Researcher: The target is a MarR family transcriptional regulator from Parvibaculaceae: MPNAETHAERAAADMTNELSLEGEFAWSVYDVQRLIGRLFDRRMREIGLTQAQGRVLAALRRTDGQIQTALADMLDMERAPLGKLVDRLEEAGFVRRKPDAQDRRVKRVYLTQKFASVAAEMVSLGEEIFDPALQGISVAELERVTNALLRIKTNLMALDEANGEPAT

The starting design is an 85-residue minibinder: SEQAEENARDAQIVRDAAEKISKSKSESTRIVAAKMNALLDEVQALMDSGLDKSAEIQALLEEALTLLGAFLEDKMEGYLGVDGR

Backbone model:
Amino acid sequence: MPNAETHAERAAADMTNELSLEGEFAWSVYDVQRLIGRLFDRRMREIGLTQAQGRVLAALRRTDGQIQTALADMLDMERAPLGKLVDRLEEAGFVRRKPDAQDRRVKRVYLTQKFASVAAEMVSLGEEIFDPALQGISVAELERVTNALLRIKTNLMALDEANGEPAT
Amino acid sequence: SEQAEENARDAQIVRDAAEKISKSKSESTRIVAAKMNALLDEVQALMDSGLDKSAEIQALLEEALTLLGAFLEDKMEGYLGVDGR
Repeated sequence: MPNAETHAERAAADMTNELSLEGEFAWSVYDVQRLIGRLFDRRMREIGLTQAQGRVLAALRRTDGQIQTALADMLDMERAPLGKLVDRLEEAGFVRRKPDAQDRRVKRVYLTQKFASVAAEMVSLGEEIFDPALQGISVAELERVTNALLRIKTNLMALDEANGEPAT
Repeated sequence: SEQAEENARDAQIVRDAAEKISKSKSESTRIVAAKMNALLDEVQALMDSGLDKSAEIQALLEEALTLLGAFLEDKMEGYLGVDGR
């Protein structure tokens, strides 16, 4: 009458099997994102940029001439680390800082024309990474993978919202 | 003139950027390049007119940079992640 399944035995077997499949999924997503980021970071360093510096440039492209403290807040960074990123960008010629005429502690950050060259390089580099990375992956397969990931993202966002403070 | 030299330099920078991405196999990237090239065609016509159109040239070049920068920003968030992990 009783089969080989007790609640504990089925839960353990199910959890081990689900963890193995779930673990492969989680590690695969982590590894893919990490490798993409590493390859981009390596090339960005060759043109004088880190990943964090690229985020600063992207933010300035949306709103040029931002106050440096507002930029730190937008990027969820402490002021000192952001200041060091901006220092390096200025030394490399990608930005120019101007202190506010009325308050020298207020600094505004502007993109230079050198940004266009970097932007084109980074777009091309993304494609140079994805062409070989997607070798052997059909458009239909990529679409199915992307759609599944978007559904998972939506479910995770809903879970996070239910377990966190309400959005404003 | 310094403004004319600056505009020519800026136009060349934007033109080189458009050319680099115009060879892309990605349709969305080629569309961005095509929009930039249309703006650069207008720039060239203004530069060839012999009229003082520096402000219009600067505005067209900025519009082209904005197209490229917005496209890059979208790619950067996708590649680097919002959380930076």

Where do they meet?

Modeller: All structures and binding effects here are computed, not measured. The binder's first and third helices lie against a target helix presenting Ala116, Ala119, Ala120, Met122 and Val123. Around this nonpolar strip are the target's Gln113, Arg61, Arg62, Glu121 and Glu127.

Researcher: Would a candidate changing methionine 76 to glutamate be preferred over the starting design?

Modeller: No, the start is predicted to bind better and remains the baseline, the design each candidate builds on. Met76, in the binder's third helix, rests against target Met122. The variant cannot be placed reliably, perhaps because a charge is costly in this oily spot.

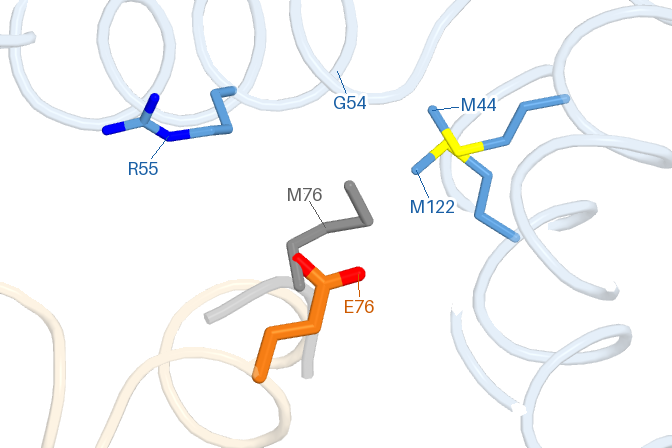
Methionine 76 to glutamate, overlaid on the earlier pose, with the old side chain gray, the new orange, and target Met44, Gly54, Arg55 and Met122 blue. Throughout, dashed lines are the polar contacts of just the one model drawn; some don't hold up in repeat predictions, and the text doesn't count them.

Researcher: Would isoleucine 21 to tyrosine, threonine 66 to glutamine and glutamate 73 to tryptophan alter binding?

Modeller: Yes, predicted binding is far weaker. In the baseline, binder Ile21 meets target Ala120 and Val123, Thr66 grazes target Arg61, and Glu73 pairs with target Arg62. The variant's placement is uncertain, but crowding by large rings and a lost charge pair are plausible causes.

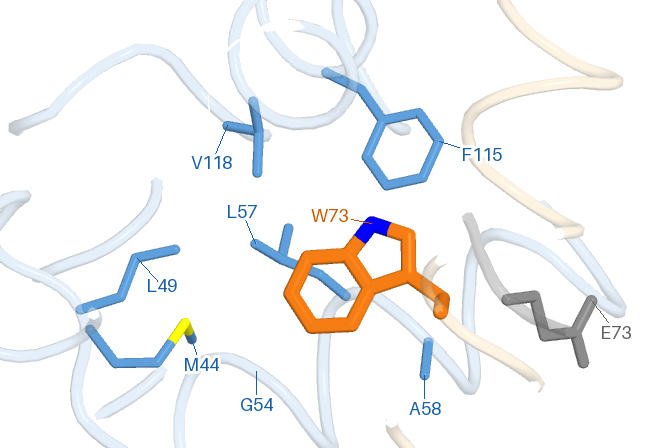
Glutamate 73 to tryptophan, with target Met44, Leu57, Ala58 and Phe115.

Researcher: Do lysine 20 to histidine and lysine 25 to arginine compromise recognition?

Modeller: Yes, severely, in the prediction, and no dependable arrangement emerges. The binder's first-helix Lys20 lies on target Ala120 and forms a salt bridge with target Glu121, while its loop residue Lys25 only brushes target Asp131. Histidine, shorter and mostly neutral, probably cannot keep that bridge.

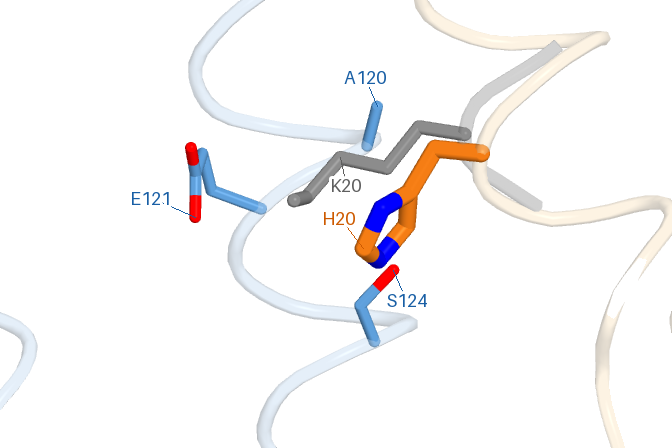
Lysine 20 to histidine, overlaid on the earlier pose, with target Ala120, Glu121 and Ser124.

Researcher: For lysine 20 to arginine alone, is binding stronger or weaker?

Modeller: Weaker, as modelled, with no trustworthy placement. Arginine keeps the charge that attracts target Glu121, so lysine's slim, flexible shape may matter too.

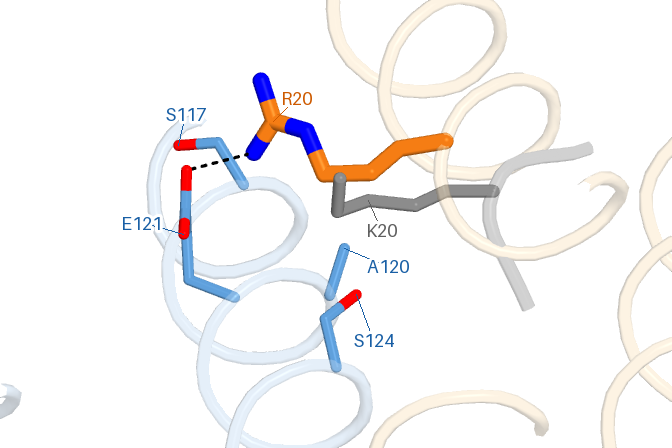
Lysine 20 to arginine, with target Ser117, Ala120, Glu121 and Ser124.

Researcher: Would threonine 66 to asparagine with glycine 81 to serine be preferred over the baseline?

Modeller: Yes, it is predicted to bind better and becomes the baseline. Where threonine only grazes target Arg61, the binder's third-helix Asn66 makes a backbone hydrogen bond with it. In the binder's tail, Ser81 brushes target Gln33, whereas glycine has no steady partner. The new bond may help, though neither mutation is isolated.

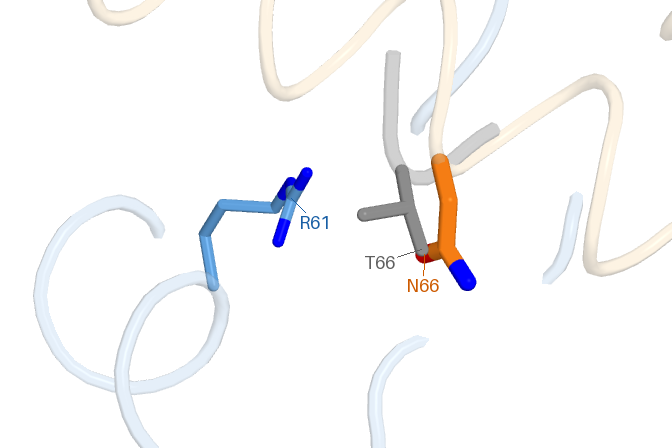
Threonine 66 to asparagine, with target Arg61.

Researcher: Would alanine 17 to glycine, phenylalanine 71 to histidine and leucine 72 to alanine change binding?

Modeller: Yes, it is expected to weaken. Binder residue 17 loses its packing on target Ala116, and residue 72 keeps target Ala119 but loses Met122 and Val123. The binder's His71 still meets target Val123. Glycine may also loosen the first helix, but the effects cannot be separated here.

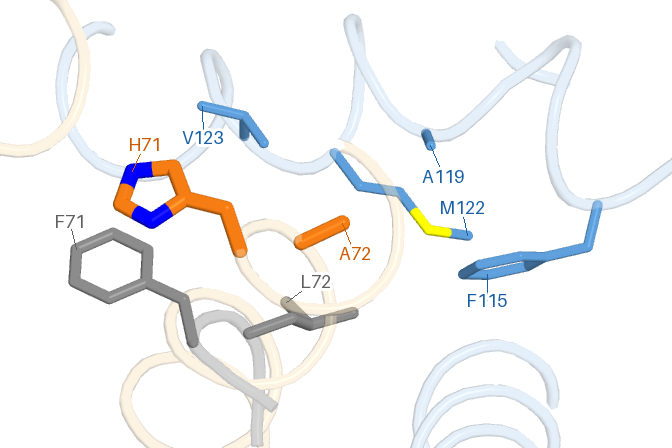
Leucine 72 to alanine and phenylalanine 71 to histidine, with target Phe115, Ala119, Met122 and Val123.

Researcher: Do lysine 25 to glutamine and lysine 75 to alanine compromise recognition?

Modeller: No, predicted recognition is about the same, so the baseline stays. Binder residue 75 gives up target Val123, while Gln25 comes just within reach of target Asp131. Binder Asn66 gains a hydrogen bond to target Arg61, possibly offsetting the loss.

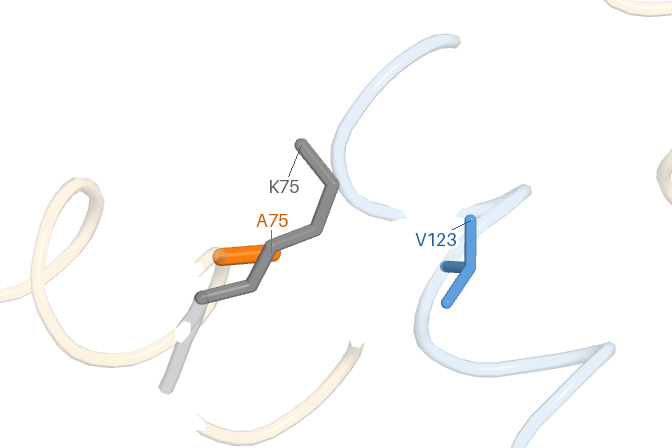
Lysine 75 to alanine, with target Val123.

Researcher: Take glutamate 62 to lysine, leucine 65 to tryptophan and leucine 72 to alanine: stronger or weaker?

Modeller: Stronger by prediction, and all three third-helix mutations carry forward. Binder residue 62 trades a glancing contact with target Gln113 for a salt bridge to target Asp64, which glutamate would repel. Binder Trp65 keeps leucine's partners, target Gln113, Phe115 and Ala116, adding Leu111 and a hydrogen bond to Gln113. Binder Ala72 again loses packing, so that loss is tolerable in this combination.

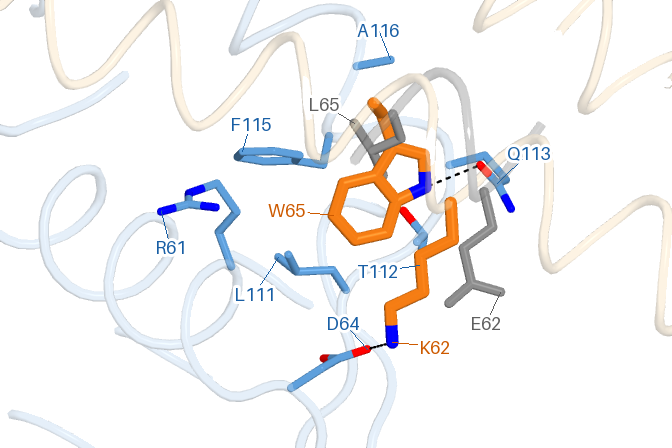
Leucine 65 to tryptophan and glutamate 62 to lysine, with target Asp64, Leu111, Gln113, Phe115 and Ala116.

Researcher: Would tryptophan 65 to histidine, leucine 68 to phenylalanine and serine 81 to aspartate make a preferred candidate?

Modeller: No, the baseline is predicted to bind far better. Binder His65 loses target Leu111 and the hydrogen bond to Gln113. Binder Phe68 shifts from target Ala116 toward Val123, and its ring may be too bulky for this close-fitting strip. Binder residue 81 skims target Arg55 either way.

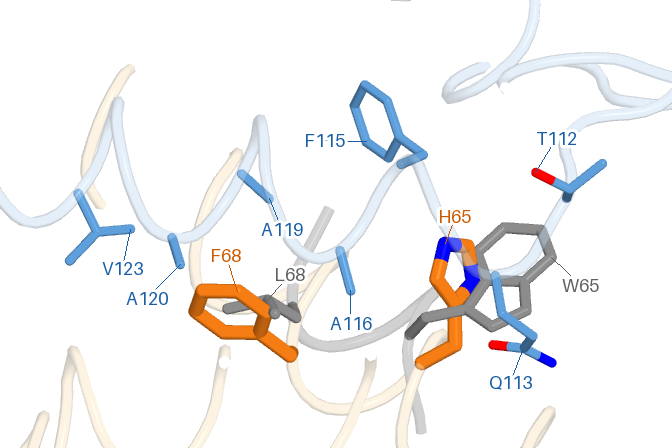
Tryptophan 65 to histidine and leucine 68 to phenylalanine, with target Gln113, Phe115, Ala116, Ala119, Ala120 and Val123.

Researcher: Would isoleucine 21 to leucine with glycine 69 to leucine bind any differently?

Modeller: Yes, far more weakly, as computed. Binder Leu21 retains target Ala120 and Val123. Binder Gly69 lies close to target Arg61, Phe115 and Ala119, but leucine there grazes only Phe115, and the third helix loses polar links to target Asp64 and Gln113. The added side chain may wedge the surfaces apart, although the change at 21 could contribute.

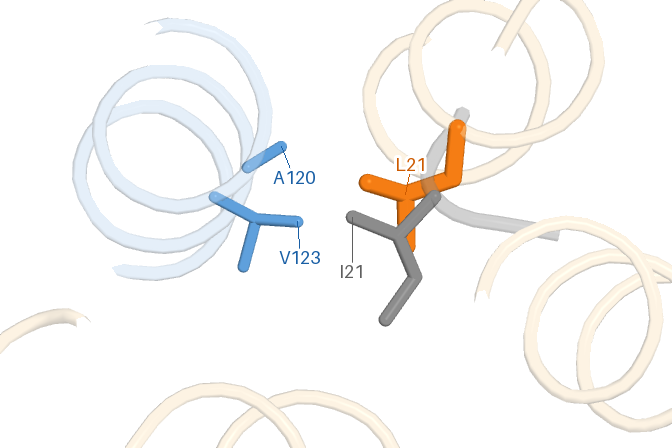
Isoleucine 21 to leucine, with target Ala120 and Val123.

Researcher: Does phenylalanine 71 to histidine alone compromise recognition?

Modeller: No, predicted recognition improves, and His71 joins the baseline. Both rings rest on target Val123, but with histidine, binder Lys75 gains a salt bridge to target Glu127. A smaller, polar ring may better suit this boundary between oily and charged surface. That suggests histidine is not what weakens the earlier candidate containing it.

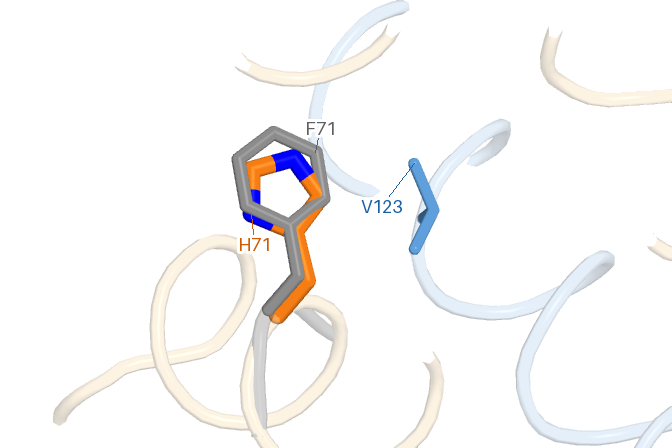
Phenylalanine 71 to histidine, with target Val123.

Researcher: Which word fits tryptophan 65 to leucine with glutamate 77 to glycine: stronger or weaker?

Modeller: Stronger in the prediction, making this the baseline. The binder's restored Leu65 holds target Phe115 and Ala116 but gives up Leu111 and Gln113. In the binder's tail, Gly77 brushes target Phe130, where glutamate has no steady contact. These contacts do not explain the gain; glycine might let the tail settle more easily.

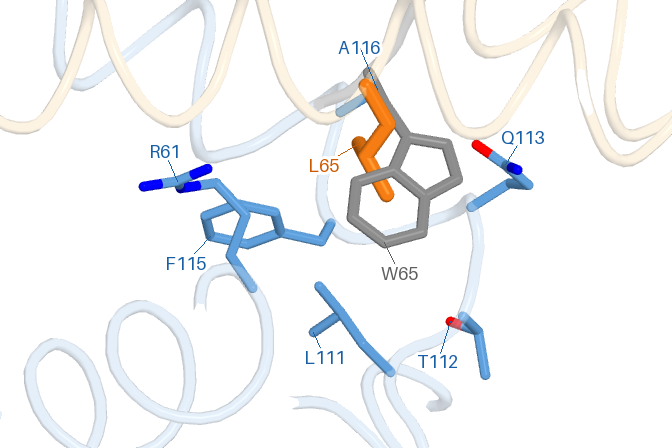
Tryptophan 65 to leucine, with target Leu111, Gln113, Phe115 and Ala116.

Researcher: Would asparagine 66 to aspartate be preferred?

Modeller: No, neither is predicted to bind better, so asparagine stays. A light touch on target Arg61 becomes a salt bridge, but the cost of drawing both charges away from water may cancel the benefit.

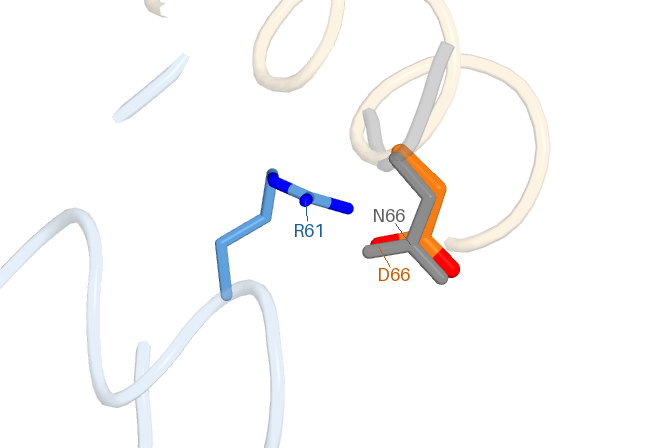
Asparagine 66 to aspartate, with target Arg61.

Researcher: Would serine 26 to tyrosine and methionine 76 to leucine make any difference?

Modeller: Essentially none to modelled binding, and neither is kept. In a binder loop, serine only grazes target Glu127, while Tyr26 lies against it and hydrogen bonds to target Asp131. Binder Leu76 keeps target Phe40, Met122 and Leu125 but loses Met44. Another oily residue seems acceptable there, unless the tyrosine masks a cost.

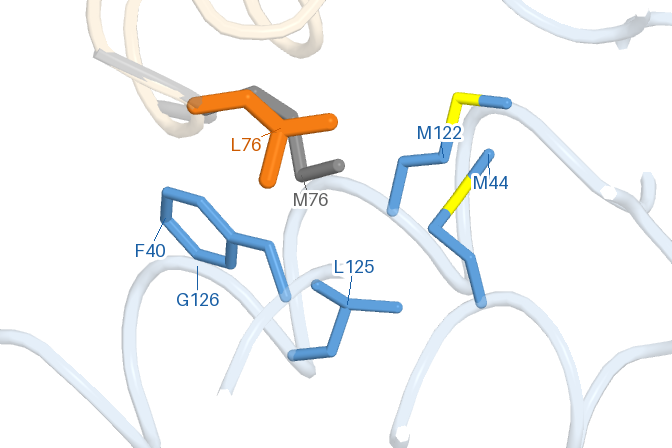
Methionine 76 to leucine, with target Phe40, Met44, Met122 and Leu125.

Researcher: Do glutamine 58 to methionine and leucine 61 to threonine compromise recognition?

Modeller: No, computed recognition is unaffected, and the baseline stands. Both original residues, early in the binder's third helix, scarcely reach target Gln113. Threonine keeps that faint contact and methionine has no steady one, so little seems at stake.

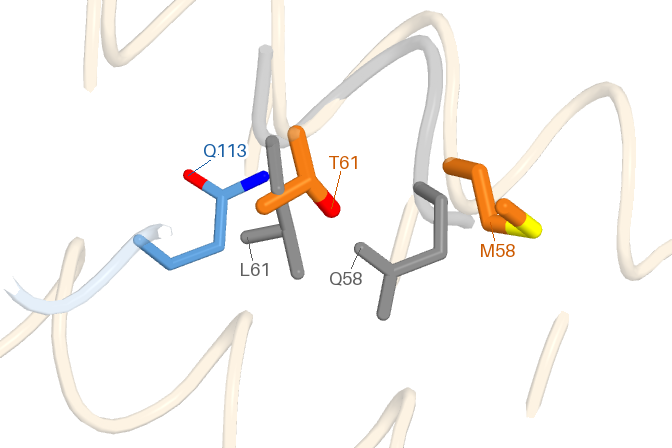
Leucine 61 to threonine and glutamine 58 to methionine, with target Gln113.

Researcher: And leucine 61 to phenylalanine: stronger or weaker?

Modeller: Neither; predicted binding is about equal, so leucine stays. The ring sits more fully on target Gln113, but binder Ile13 loses target Lys114 and binder Leu80 loses target Met122. This edge position appears to accept different sizes.

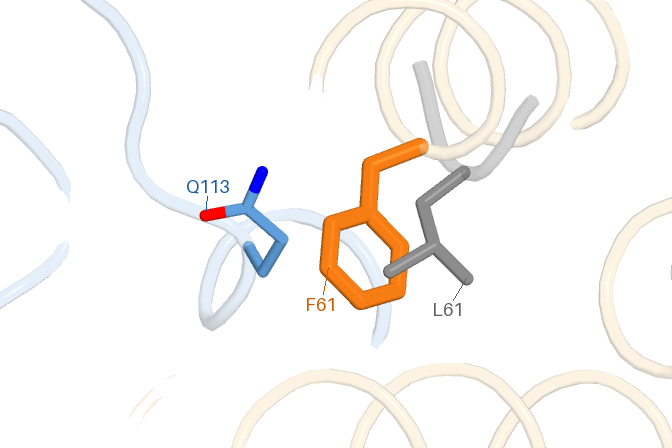
Leucine 61 to phenylalanine, with target Gln113.

Researcher: Would aspartate 10 to asparagine with asparagine 66 to aspartate be preferred?

Modeller: No, it is expected to match the baseline, which stays. The binder's first-helix residue 10 meets target Gln113 with or without its charge. Binder Asp66 again pairs with target Arg61 to no evident advantage.

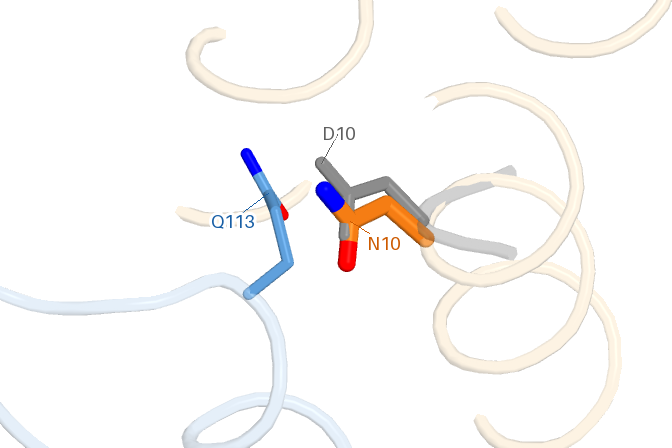
Aspartate 10 to asparagine, with target Gln113.

Researcher: Would leucine 68 to phenylalanine, valine 82 to serine and arginine 85 to lysine alter binding?

Modeller: Yes, it is predicted to weaken. Binder Phe68 keeps target Ala116 and Ala119 and adds Ala120 and Val123, yet binder Lys20 loses its packing on target Glu121. In the binder's tail, residue 82 swaps target Arg55 and Leu75 for Met74, and residue 85 remains unengaged. Crowding by the ring or losing valine's oily surface could be responsible.

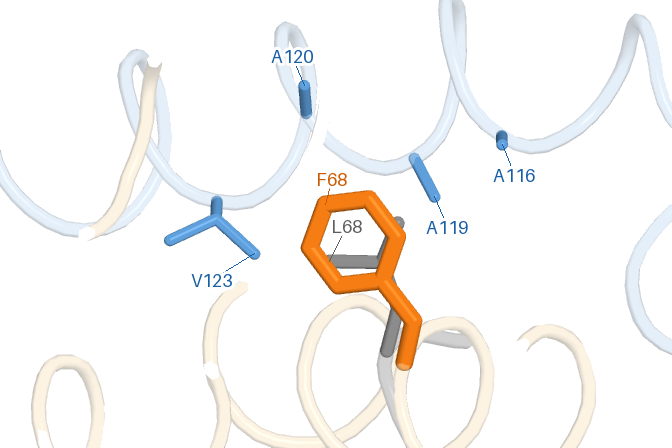
Leucine 68 to phenylalanine, with target Ala116, Ala119, Ala120 and Val123.

Researcher: Which design ranks best overall?

Modeller: The current baseline, predicted to bind far better than the start, with a confidently modelled interface. It differs by Lys62, Asn66, His71, Ala72, Gly77 and Ser81, and reads: SEQAEENARDAQIVRDAAEKISKSKSESTRIVAAKMNALLDEVQALMDSGLDKSAEIQALLKEALNLLGAHAEDKMGGYLSVDGR

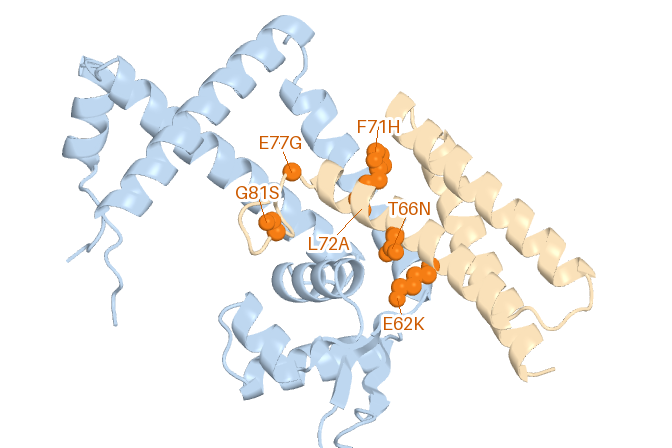
The final complex, with the target pale blue, the binder pale orange and side chains that differ from the start as orange spheres.

Researcher: What does this target want from a binder?

Modeller: The predictions favor modest nonpolar side chains along the target's alanine-rich helix, supplied by binder Ala17, Ile21, Leu65, Leu68 and Ala72. They favor an oily residue at binder position 76, facing target Phe40 and Met122, with binder Tyr79 and Leu80 extending that patch.

At the rim, they favor binder Lys20 near target Glu121, and binder His71 on target Val123, with binder Lys75 reaching target Glu127. The binder's Lys62, opposite target Asp64, is supported only in combination, as are its Asn66, Ala72, Gly77 and Ser81.

They argue against glutamate at binder position 76 and arginine at 20. Less certainly, since other mutations accompany them, they disfavor glycine at 17, extra bulk at 68 or 69, and replacing Ile21 or Glu73. An added edge contact, even a salt bridge, need not improve predicted binding.